# Designing a three-helix minibinder against a PilZ domain-containing protein

The target is a bacterial PilZ domain-containing protein, and the binder is a small protein of three helices. PilZ domains are best known for binding the bacterial signaling molecule cyclic di-GMP. Every structure and every outcome below is computed, not measured in a laboratory.

Target sequence: MSKKHTFTAMIQDVSAGGAFVEIPFDVEKAFGEKRPKVKATFEGVPYRGILSRMGTENHILIVLKNIREQIGKSAGDTIKVTVELDTEPRILELPKELIKELKKDKIAKTFFDTLSYSHQREYVLWINEAKKEETRLKTCYENN

Starting design: MESLPDLLKRIFKRILLRIVKRMGERASPEERAFLAQAEEMLGDPSFSPPDFDVVISYLRNLSR

Modelled complex:
Amino acid sequence: MSKKHTFTAMIQDVSAGGAFVEIPFDVEKAFGEKRPKVKATFEGVPYRGILSRMGTENHILIVLKNIREQIGKSAGDTIKVTVELDTEPRILELPKELIKELKKDKIAKTFFDTLSYSHQREYVLWINEAKKEETRLKTCYENN
Amino acid sequence: MESLPDLLKRIFKRILLRIVKRMGERASPEERAFLAQAEEMLGDPSFSPPDFDVVISYLRNLSR
């Protein structure tokens, strides 16, 4: 059972121009996943994202530029954050790249199918996040 | 004979590496530096599932 967590956190910069907040509680204990999909608010503004570590002890949540602009806050500012597990239906759509590779290797397919929904979701999210970033990069180039 | 978890890990590394290499074909020199870190991590034999979060973080920073 997921519960809503409310806390304040300071917006921090990364050297590449991004921003994030640290999650002050044990995410894996609270949500049972290493990279949970969450419904969050930043100063009441809704955002759906993924909690992850960036080589850090605590999980982090990215605070997108357009959200920072909408709430009128920047790095160094403290904001009110809420986070709860995003409990969308547990139908897991596999990316085509994964389907293609698993068709080639029945042993891998069988093992993947024995994994819990949570573990399967981690693999799927890694691929989908990489594809999302690839699309973002291509869109940037096409507009230039 | 590799273990079942290692077999699955190898498959995921291959998928992620393909994506990273496609991004690199049209990346700027600055973006290539981030992608090179991601490729190095994916090529490391000791690379494990928790390390995938680090790769995703590098890729996410490219899109900022």

In the starting model, the binder sits mainly against the helices in the later part of the target's chain. Its first helix supplies most of the contacts. Leu4, Pro5, Leu7, Leu8, Ile11, Phe12 and Ile15 lie over a patch that includes the target's Leu98, Ile107, Ala108, Phe111, Phe112, Tyr123 and Ile127. Around them, the binder's Arg14 and Arg18 pair with the target's Glu101, and Arg22 pairs with Glu134. The third helix rests on the target's Trp126 through Pro49, Phe52 and Ile56, while Asp53 reaches the target's Arg35.

The mutants below are each compared with the running best, which begins as this design.

## Tyrosine in place of Arg26

This mutant scores far above the starting design and becomes the running best. Arg26, at the end of the first helix, makes only slight contact with the target's Tyr141. Tyr26 lies against the target's Leu137, Lys138 and Tyr141, although the binder's Glu31 loses its contact with Leu137. A likely reason is that an aromatic ring suits this mixed surface better than a charged, flexible arginine.

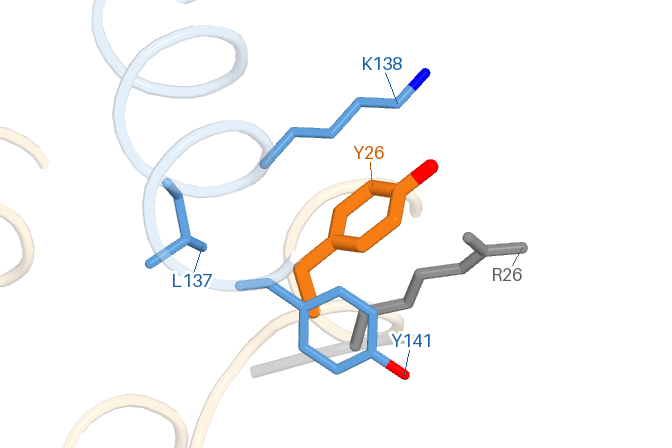
Tyrosine in place of Arg26, with the old side chain in gray, the new one in orange and the target's Leu137, Lys138 and Tyr141 in blue. These views use one predicted model apiece and draw its polar contacts as dashes; the text goes by what most predictions agree on, which may be fewer bonds.

## Glutamate in place of Leu4, valine in place of Ile19, isoleucine in place of Phe52

Together, these mutations make a poorer predicted binder, so the running best stays as it was. Leu4 packs against the target's Phe111, a contact that Glu4 nearly loses. Val19 still lies against Ala130, Lys131 and Glu134, and Ile52 still meets Trp126. The acidic side chain beside a phenylalanine is a plausible cause, but the three mutations are not separated.

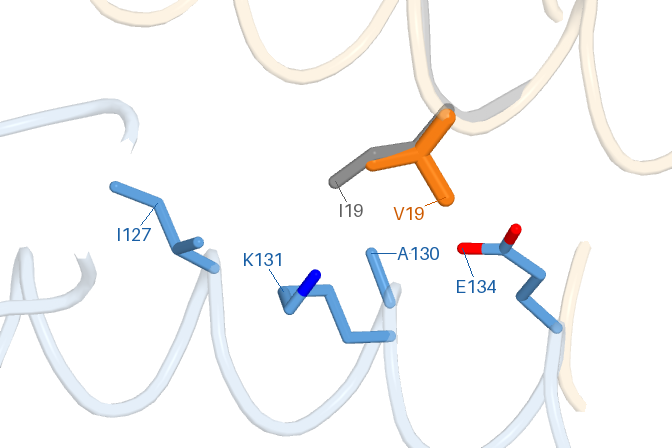
Valine in place of Ile19, near the target's Ile127, Ala130, Lys131 and Glu134.

## Phenylalanine in place of Leu7, tyrosine in place of Phe12, lysine in place of Leu16

This mutant scores far below the running best, which is kept. All three positions are on the first helix. Leu7 packs on the target's Asp105, Ile107 and Ala108, and Phe12 on Leu98, Tyr123 and Ile127, while Leu16 lies loosely near Trp126, Ile127 and Ala130. The model does not place the mutant reliably, so its new contacts cannot be read. Lysine's charge may sit poorly near that largely nonpolar group, but the blame cannot be divided.

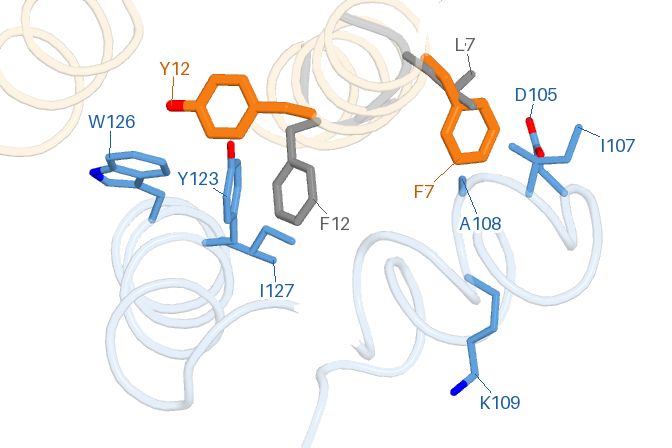
Phenylalanine in place of Leu7 and tyrosine in place of Phe12, laid onto the earlier design's pose near the target's Asp105, Ile107, Ala108, Tyr123, Trp126 and Ile127.

## Lysine in place of Arg22, tyrosine in place of Pro50, isoleucine in place of Leu62

As a set, these mutations are predicted to be tolerated: the mutant scores about level with the running best, which does not change. Lys22 still lies against the target's Glu134 but loses the salt bridge that Arg22 makes there, and the neighboring Ile19 loses its contact with the same glutamate. On the third helix, Tyr50 gains packing on Trp126 where Pro50 has no steady contact. Position 62 touches the target only lightly either way. The gain and the losses may roughly cancel.

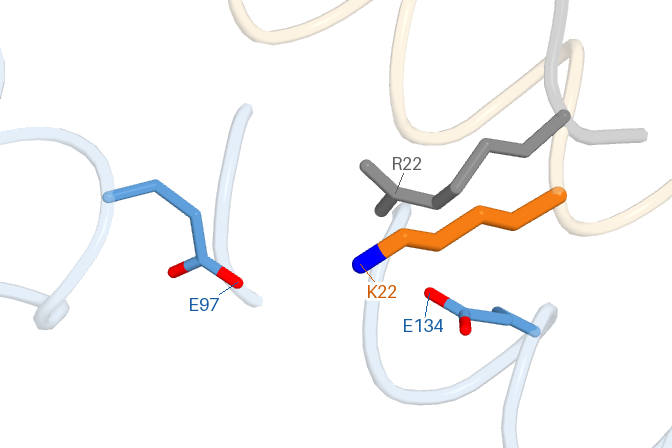
Lysine in place of Arg22, near the target's Glu97 and Glu134.

## Isoleucine in place of Leu8, leucine in place of Ala27, glutamate in place of Asp53

The combination is predicted to be strongly damaging, and the running best stands. Leu8 packs among the target's Phe111, Phe112 and Tyr123. Ala27, in the loop after the first helix, lies close to Leu137 without much contact. Asp53 forms a salt bridge with Arg35 and a hydrogen bond with Trp126. The mutant's pose is too uncertain to show what replaces these contacts, and nothing here tells which mutation matters most.

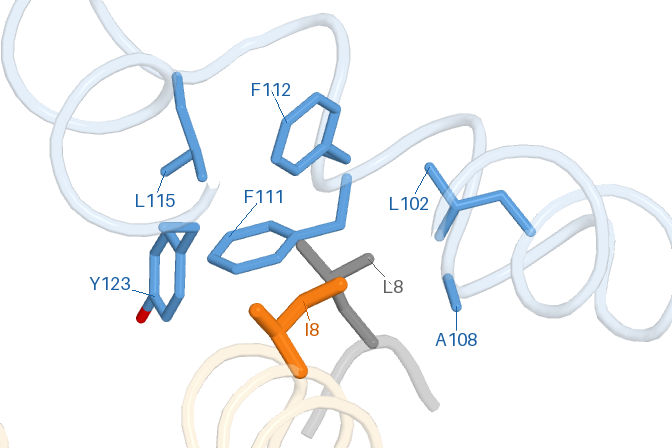
Isoleucine in place of Leu8, near the target's Leu102, Ala108, Phe111, Phe112, Leu115 and Tyr123.

## Threonine in place of Ile19, glutamate in place of Asp53, alanine in place of Asn61

This mutant, too, scores far below the running best and is set aside. Ile19 packs on the target's Ala130, Lys131 and Glu134, Asp53 keeps its links to Arg35 and Trp126, and Asn61 only grazes Val14 and Ala16. Once again the model gives no dependable position for the mutant. Threonine is smaller and more polar than isoleucine, which may weaken the packing at position 19, but glutamate at position 53 could equally contribute.

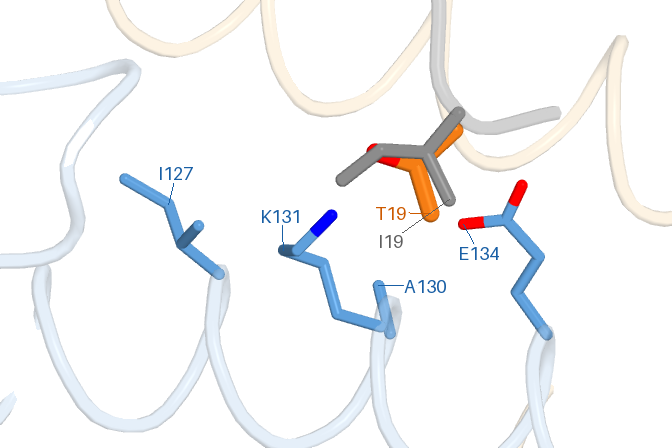
Threonine in place of Ile19, near the target's Ile127, Ala130, Lys131 and Glu134.

## Histidine in place of Leu7

On its own, this mutation leaves the predicted binding about the same, and the running best keeps Leu7. Histidine still packs on the target's Asp105 and Ala108 and adds a hydrogen bond to Asp105, but it loses the contact with Ile107. A polar gain offset by a nonpolar loss would fit the near-even result.

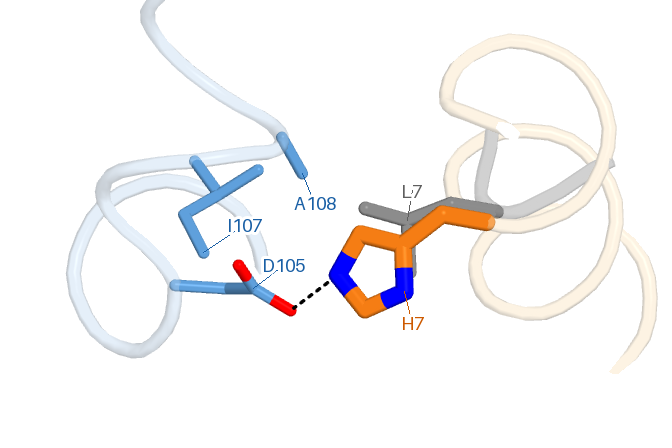
Histidine in place of Leu7, near the target's Asp105, Ile107 and Ala108.

## Proline in place of Leu4, histidine in place of Leu7, methionine in place of Phe12

Here is a better predicted binder, and all three mutations are carried forward. Pro4 keeps the contact with the target's Phe111 and adds Ile107. His7 hydrogen-bonds to Asp105 and packs on Asp105, Ile107 and Ala108. Met12 gives up Leu98 but reaches Trp126 while holding on to Tyr123 and Ile127. Nearby, Arg10 gains a salt bridge with Asp105, and Ile11 gains packing on Leu102. Histidine alone was about neutral, so the improvement probably needs Pro4, Met12 or the combination.

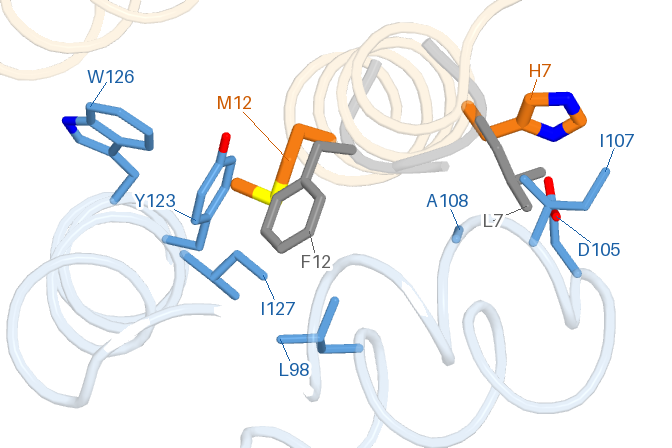
Histidine in place of Leu7 and methionine in place of Phe12, near the target's Leu98, Asp105, Ile107, Ala108, Tyr123, Trp126 and Ile127.

## Asparagine in place of Asp53

The single mutation is predicted to be advantageous, and Asn53 joins the running best. Asp53 has a salt bridge with the target's Arg35, packs on Arg35, Ser52 and Trp126, and hydrogen-bonds to Trp126. Asn53 keeps only the Trp126 contacts. Losing a salt bridge would ordinarily look like a cost, so the contacts do not explain this gain.

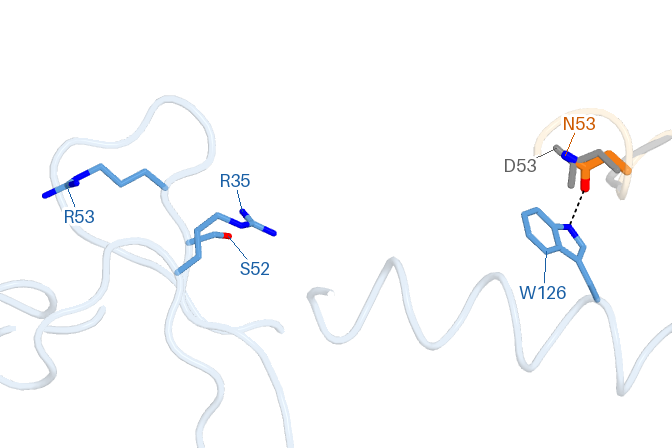
Asparagine in place of Asp53, near the target's Arg35, Ser52, Arg53 and Trp126.

## Phenylalanine in place of His7

This mutation is predicted to destabilize the complex greatly, and the running best retains His7. Phe7 still packs on the target's Ile107 and Ala108 but loses both the packing and the hydrogen bond at Asp105. Pro4 also loses Ile107, and Ile11 loses Leu102. Leucine cannot form that side-chain hydrogen bond either, yet it scored about level with histidine in an earlier background, so phenylalanine's bulk may be the larger problem.

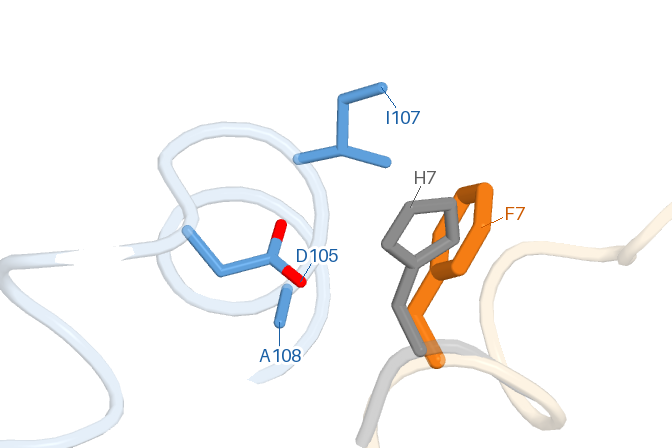
Phenylalanine in place of His7, near the target's Asp105, Ile107 and Ala108.

## Leucine in place of Tyr26, methionine in place of Phe52, phenylalanine in place of Leu62

With these three changes the mutant is a poorer predicted binder, and none is kept. Leu26 still packs on the target's Leu137 and Lys138 but no longer on Tyr141, which it now meets through a backbone hydrogen bond. Met52 keeps its contact with Trp126, and Phe62 gains one with Leu137. Glu31 and Ser63 even pick up hydrogen bonds to the target. Losing the aromatic ring at position 26 may outweigh these gains, though the mutations came together.

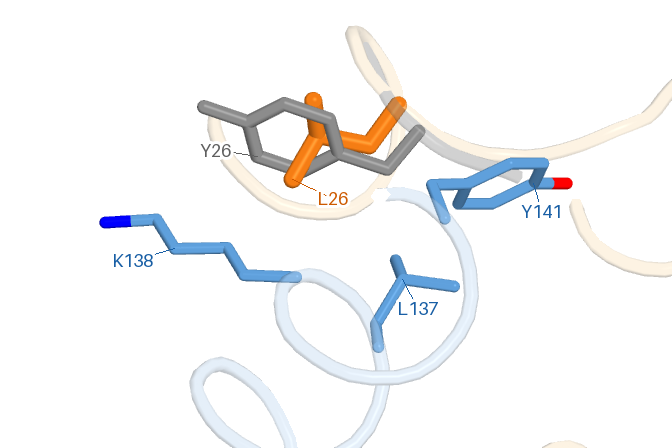
Leucine in place of Tyr26, near the target's Leu137, Lys138 and Tyr141.

## Leucine in place of Glu31

Alone on the second helix, this mutation scores below the running best, which keeps Glu31. Both side chains make only faint contact with the target's Leu137, so the modelled contacts do not account for the drop.

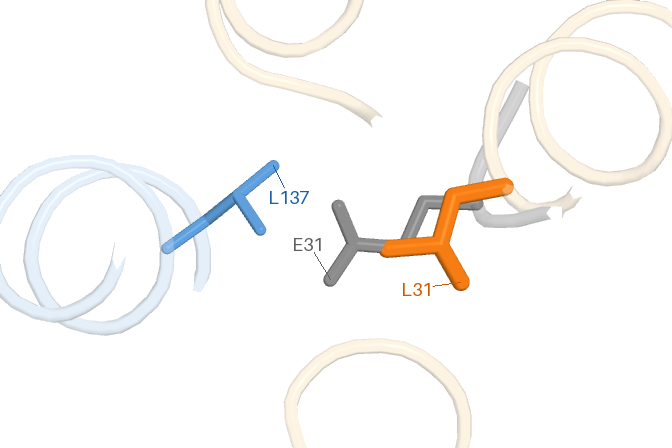
Leucine in place of Glu31, near the target's Leu137.

## Phenylalanine in place of His7, valine in place of Leu8, tryptophan in place of Pro49

The mutant scores far below the running best, and all three mutations are dropped. His7 meets the target's Asp105, Ile107 and Ala108, Leu8 packs on Phe111, Phe112 and Tyr123, and Pro49 lies lightly near Tyr123 and Trp126. No trustworthy pose emerges for the replacements. Phenylalanine at position 7 was already strongly damaging alone and may be enough to explain the result, leaving the effects of Val8 and Trp49 unknown.

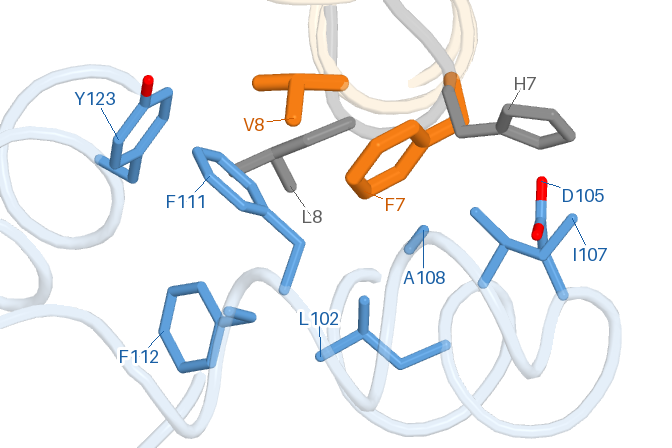
Phenylalanine in place of His7 and valine in place of Leu8, laid onto the earlier design's pose near the target's Leu102, Asp105, Ile107, Ala108, Phe111, Phe112 and Tyr123.

## Phenylalanine in place of Leu16, asparagine in place of Ile56, alanine in place of Ser63

This trio is predicted to stabilize the complex, and the running best takes on all three. Phe16 packs on the target's Trp126, Ile127 and Ala130, which Leu16 meets only loosely. Asn56 gives up Ile56's packing on Trp126, but its side chain hydrogen-bonds to that residue's backbone, and it stays against Glu129 and Ala130. Ala63 largely loses contact with Arg136, and the binder's Arg64 comes near that like-charged residue. The larger nonpolar surface of Phe16 is a reasonable source of the gain, but no mutant isolates it.

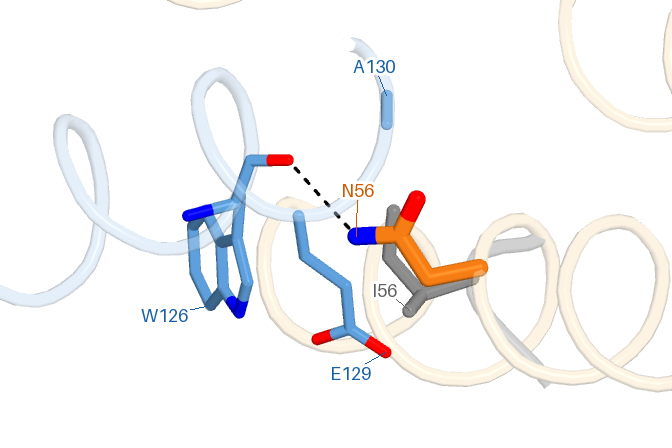
Asparagine in place of Ile56, near the target's Trp126, Glu129 and Ala130.

## Phenylalanine in place of Tyr26

Swapping one aromatic ring for another makes almost no predicted difference, and Tyr26 stays in the running best. Phe26 packs on the same target residues, Leu137, Lys138 and Tyr141. Tyrosine's hydroxyl therefore seems to add little here.

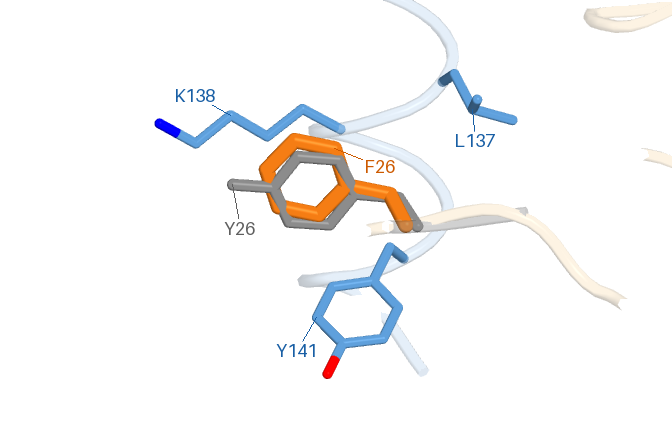
Phenylalanine in place of Tyr26, near the target's Leu137, Lys138 and Tyr141.

## Valine in place of Ile15, serine in place of Pro49, histidine in place of Asn56

Taken together, these are predicted to be severely damaging, so the running best is unchanged. Val15 loses the target's Leu98 while keeping Glu97, Glu101 and Ile127. Ser49 loses Pro49's contacts with Tyr123 and Trp126. His56 keeps the side-chain hydrogen bond to the backbone of Trp126 and packs on that residue, but leaves Ala130. Arg60 also loses its salt bridge with Glu129. Reduced nonpolar contact at positions 15 and 49 may contribute, but the separate effects are unknown.

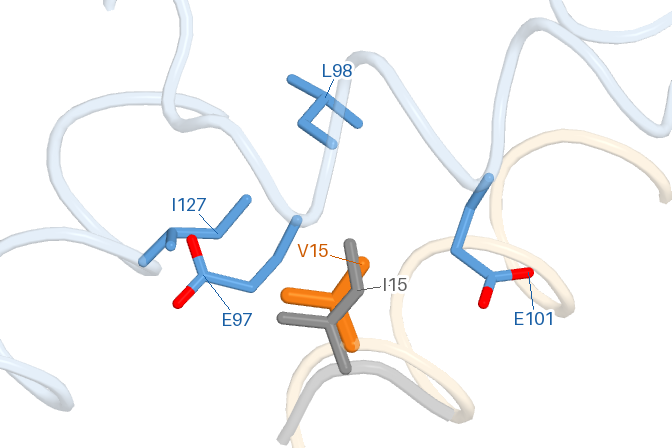
Valine in place of Ile15, near the target's Glu97, Leu98, Glu101 and Ile127.

## Lysine in place of Arg14, leucine in place of Ile15, histidine in place of Tyr26

This mutant is a poorer predicted binder than the running best, which remains in place. Lys14 keeps the salt bridge with the target's Glu101 but comes near the like-charged Lys104. Leu15 loses Glu101 while retaining Glu97, Leu98 and Ile127. His26 loses Leu137 and Lys138, keeping Tyr141 through packing and a backbone hydrogen bond. The smaller, more polar ring at position 26 may be part of the cost, but the mutations are not separated.

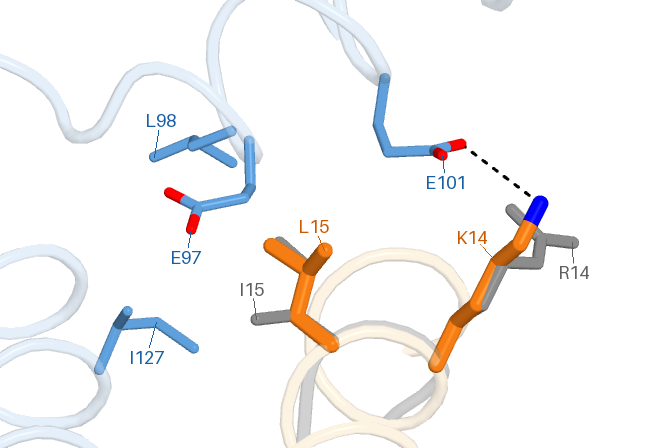
Lysine in place of Arg14 and leucine in place of Ile15, near the target's Glu97, Leu98, Glu101 and Ile127.

## Isoleucine in place of Arg14, lysine in place of Arg18, glutamine in place of Arg64

The set is predicted to be tolerated, scoring about the same as the running best, which is not replaced. Ile14 loses the salt bridge with the target's Glu101 and barely meets it. Lys18 preserves its own salt bridge with Glu101, still near Lys104. Gln64 has no steady contact, which removes the like-charge approach to Arg136. Lys18's remaining salt bridge may help Glu101 tolerate the loss at position 14.

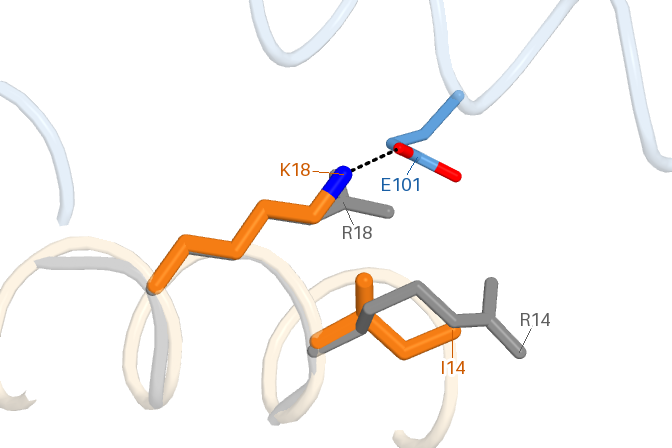
Isoleucine in place of Arg14 and lysine in place of Arg18, near the target's Glu101.

## The final design

The overall best is the running best with Pro4, His7, Met12, Phe16, Tyr26, Asn53, Asn56 and Ala63. It scores far above the starting design, and its interface is modelled with confidence. Whether it binds in reality is unknown.

Final design: MESPPDHLKRIMKRIFLRIVKRMGEYASPEERAFLAQAEEMLGDPSFSPPDFNVVNSYLRNLAR

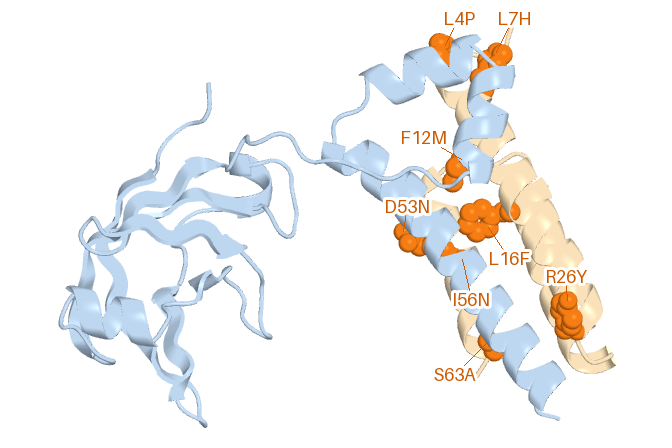
The whole final complex, with the target in pale blue, the binder in pale orange and the side chains that differ from the start as orange spheres.

## What this target wants from a binder

The predictions favor a first helix that covers the target's nonpolar patch and ends in an aromatic residue. The clearest lesson is at position 26: tyrosine is far better than arginine, and phenylalanine does equally well. Leucine and histidine appear there only in poorer combinations. The ring should lie against the target's Leu137, Lys138 and Tyr141.

Position 7, facing Asp105, Ile107 and Ala108, accepts leucine or histidine, but phenylalanine is best avoided. Position 16 appears to suit a large nonpolar side chain near Trp126, Ile127 and Ala130. Phenylalanine there belongs to a better combination, lysine to a much poorer one. Leu8 and Ile15 are best kept, since every replacement tried came in a poorer set, though none was tested alone. Proline at position 4 and methionine at position 12 are favored as part of a group.

On the third helix, contact with Trp126 matters, and it need not be wholly nonpolar. Asparagine is favored over aspartate at position 53, and asparagine at position 56 belongs to a better set. Pro49 and Phe52 are sensible to keep, with the same doubt about combined mutations.

Charge calls for a lighter touch. Basic residues can pair with the target's Glu101 and Glu134, but the sets that lose one such salt bridge, at position 14 or 22, score about even. Glu31 is worth keeping even though its contacts do not show why. Above all, a new contact is no guarantee of a better prediction, and a lost salt bridge is no guarantee of a poorer one.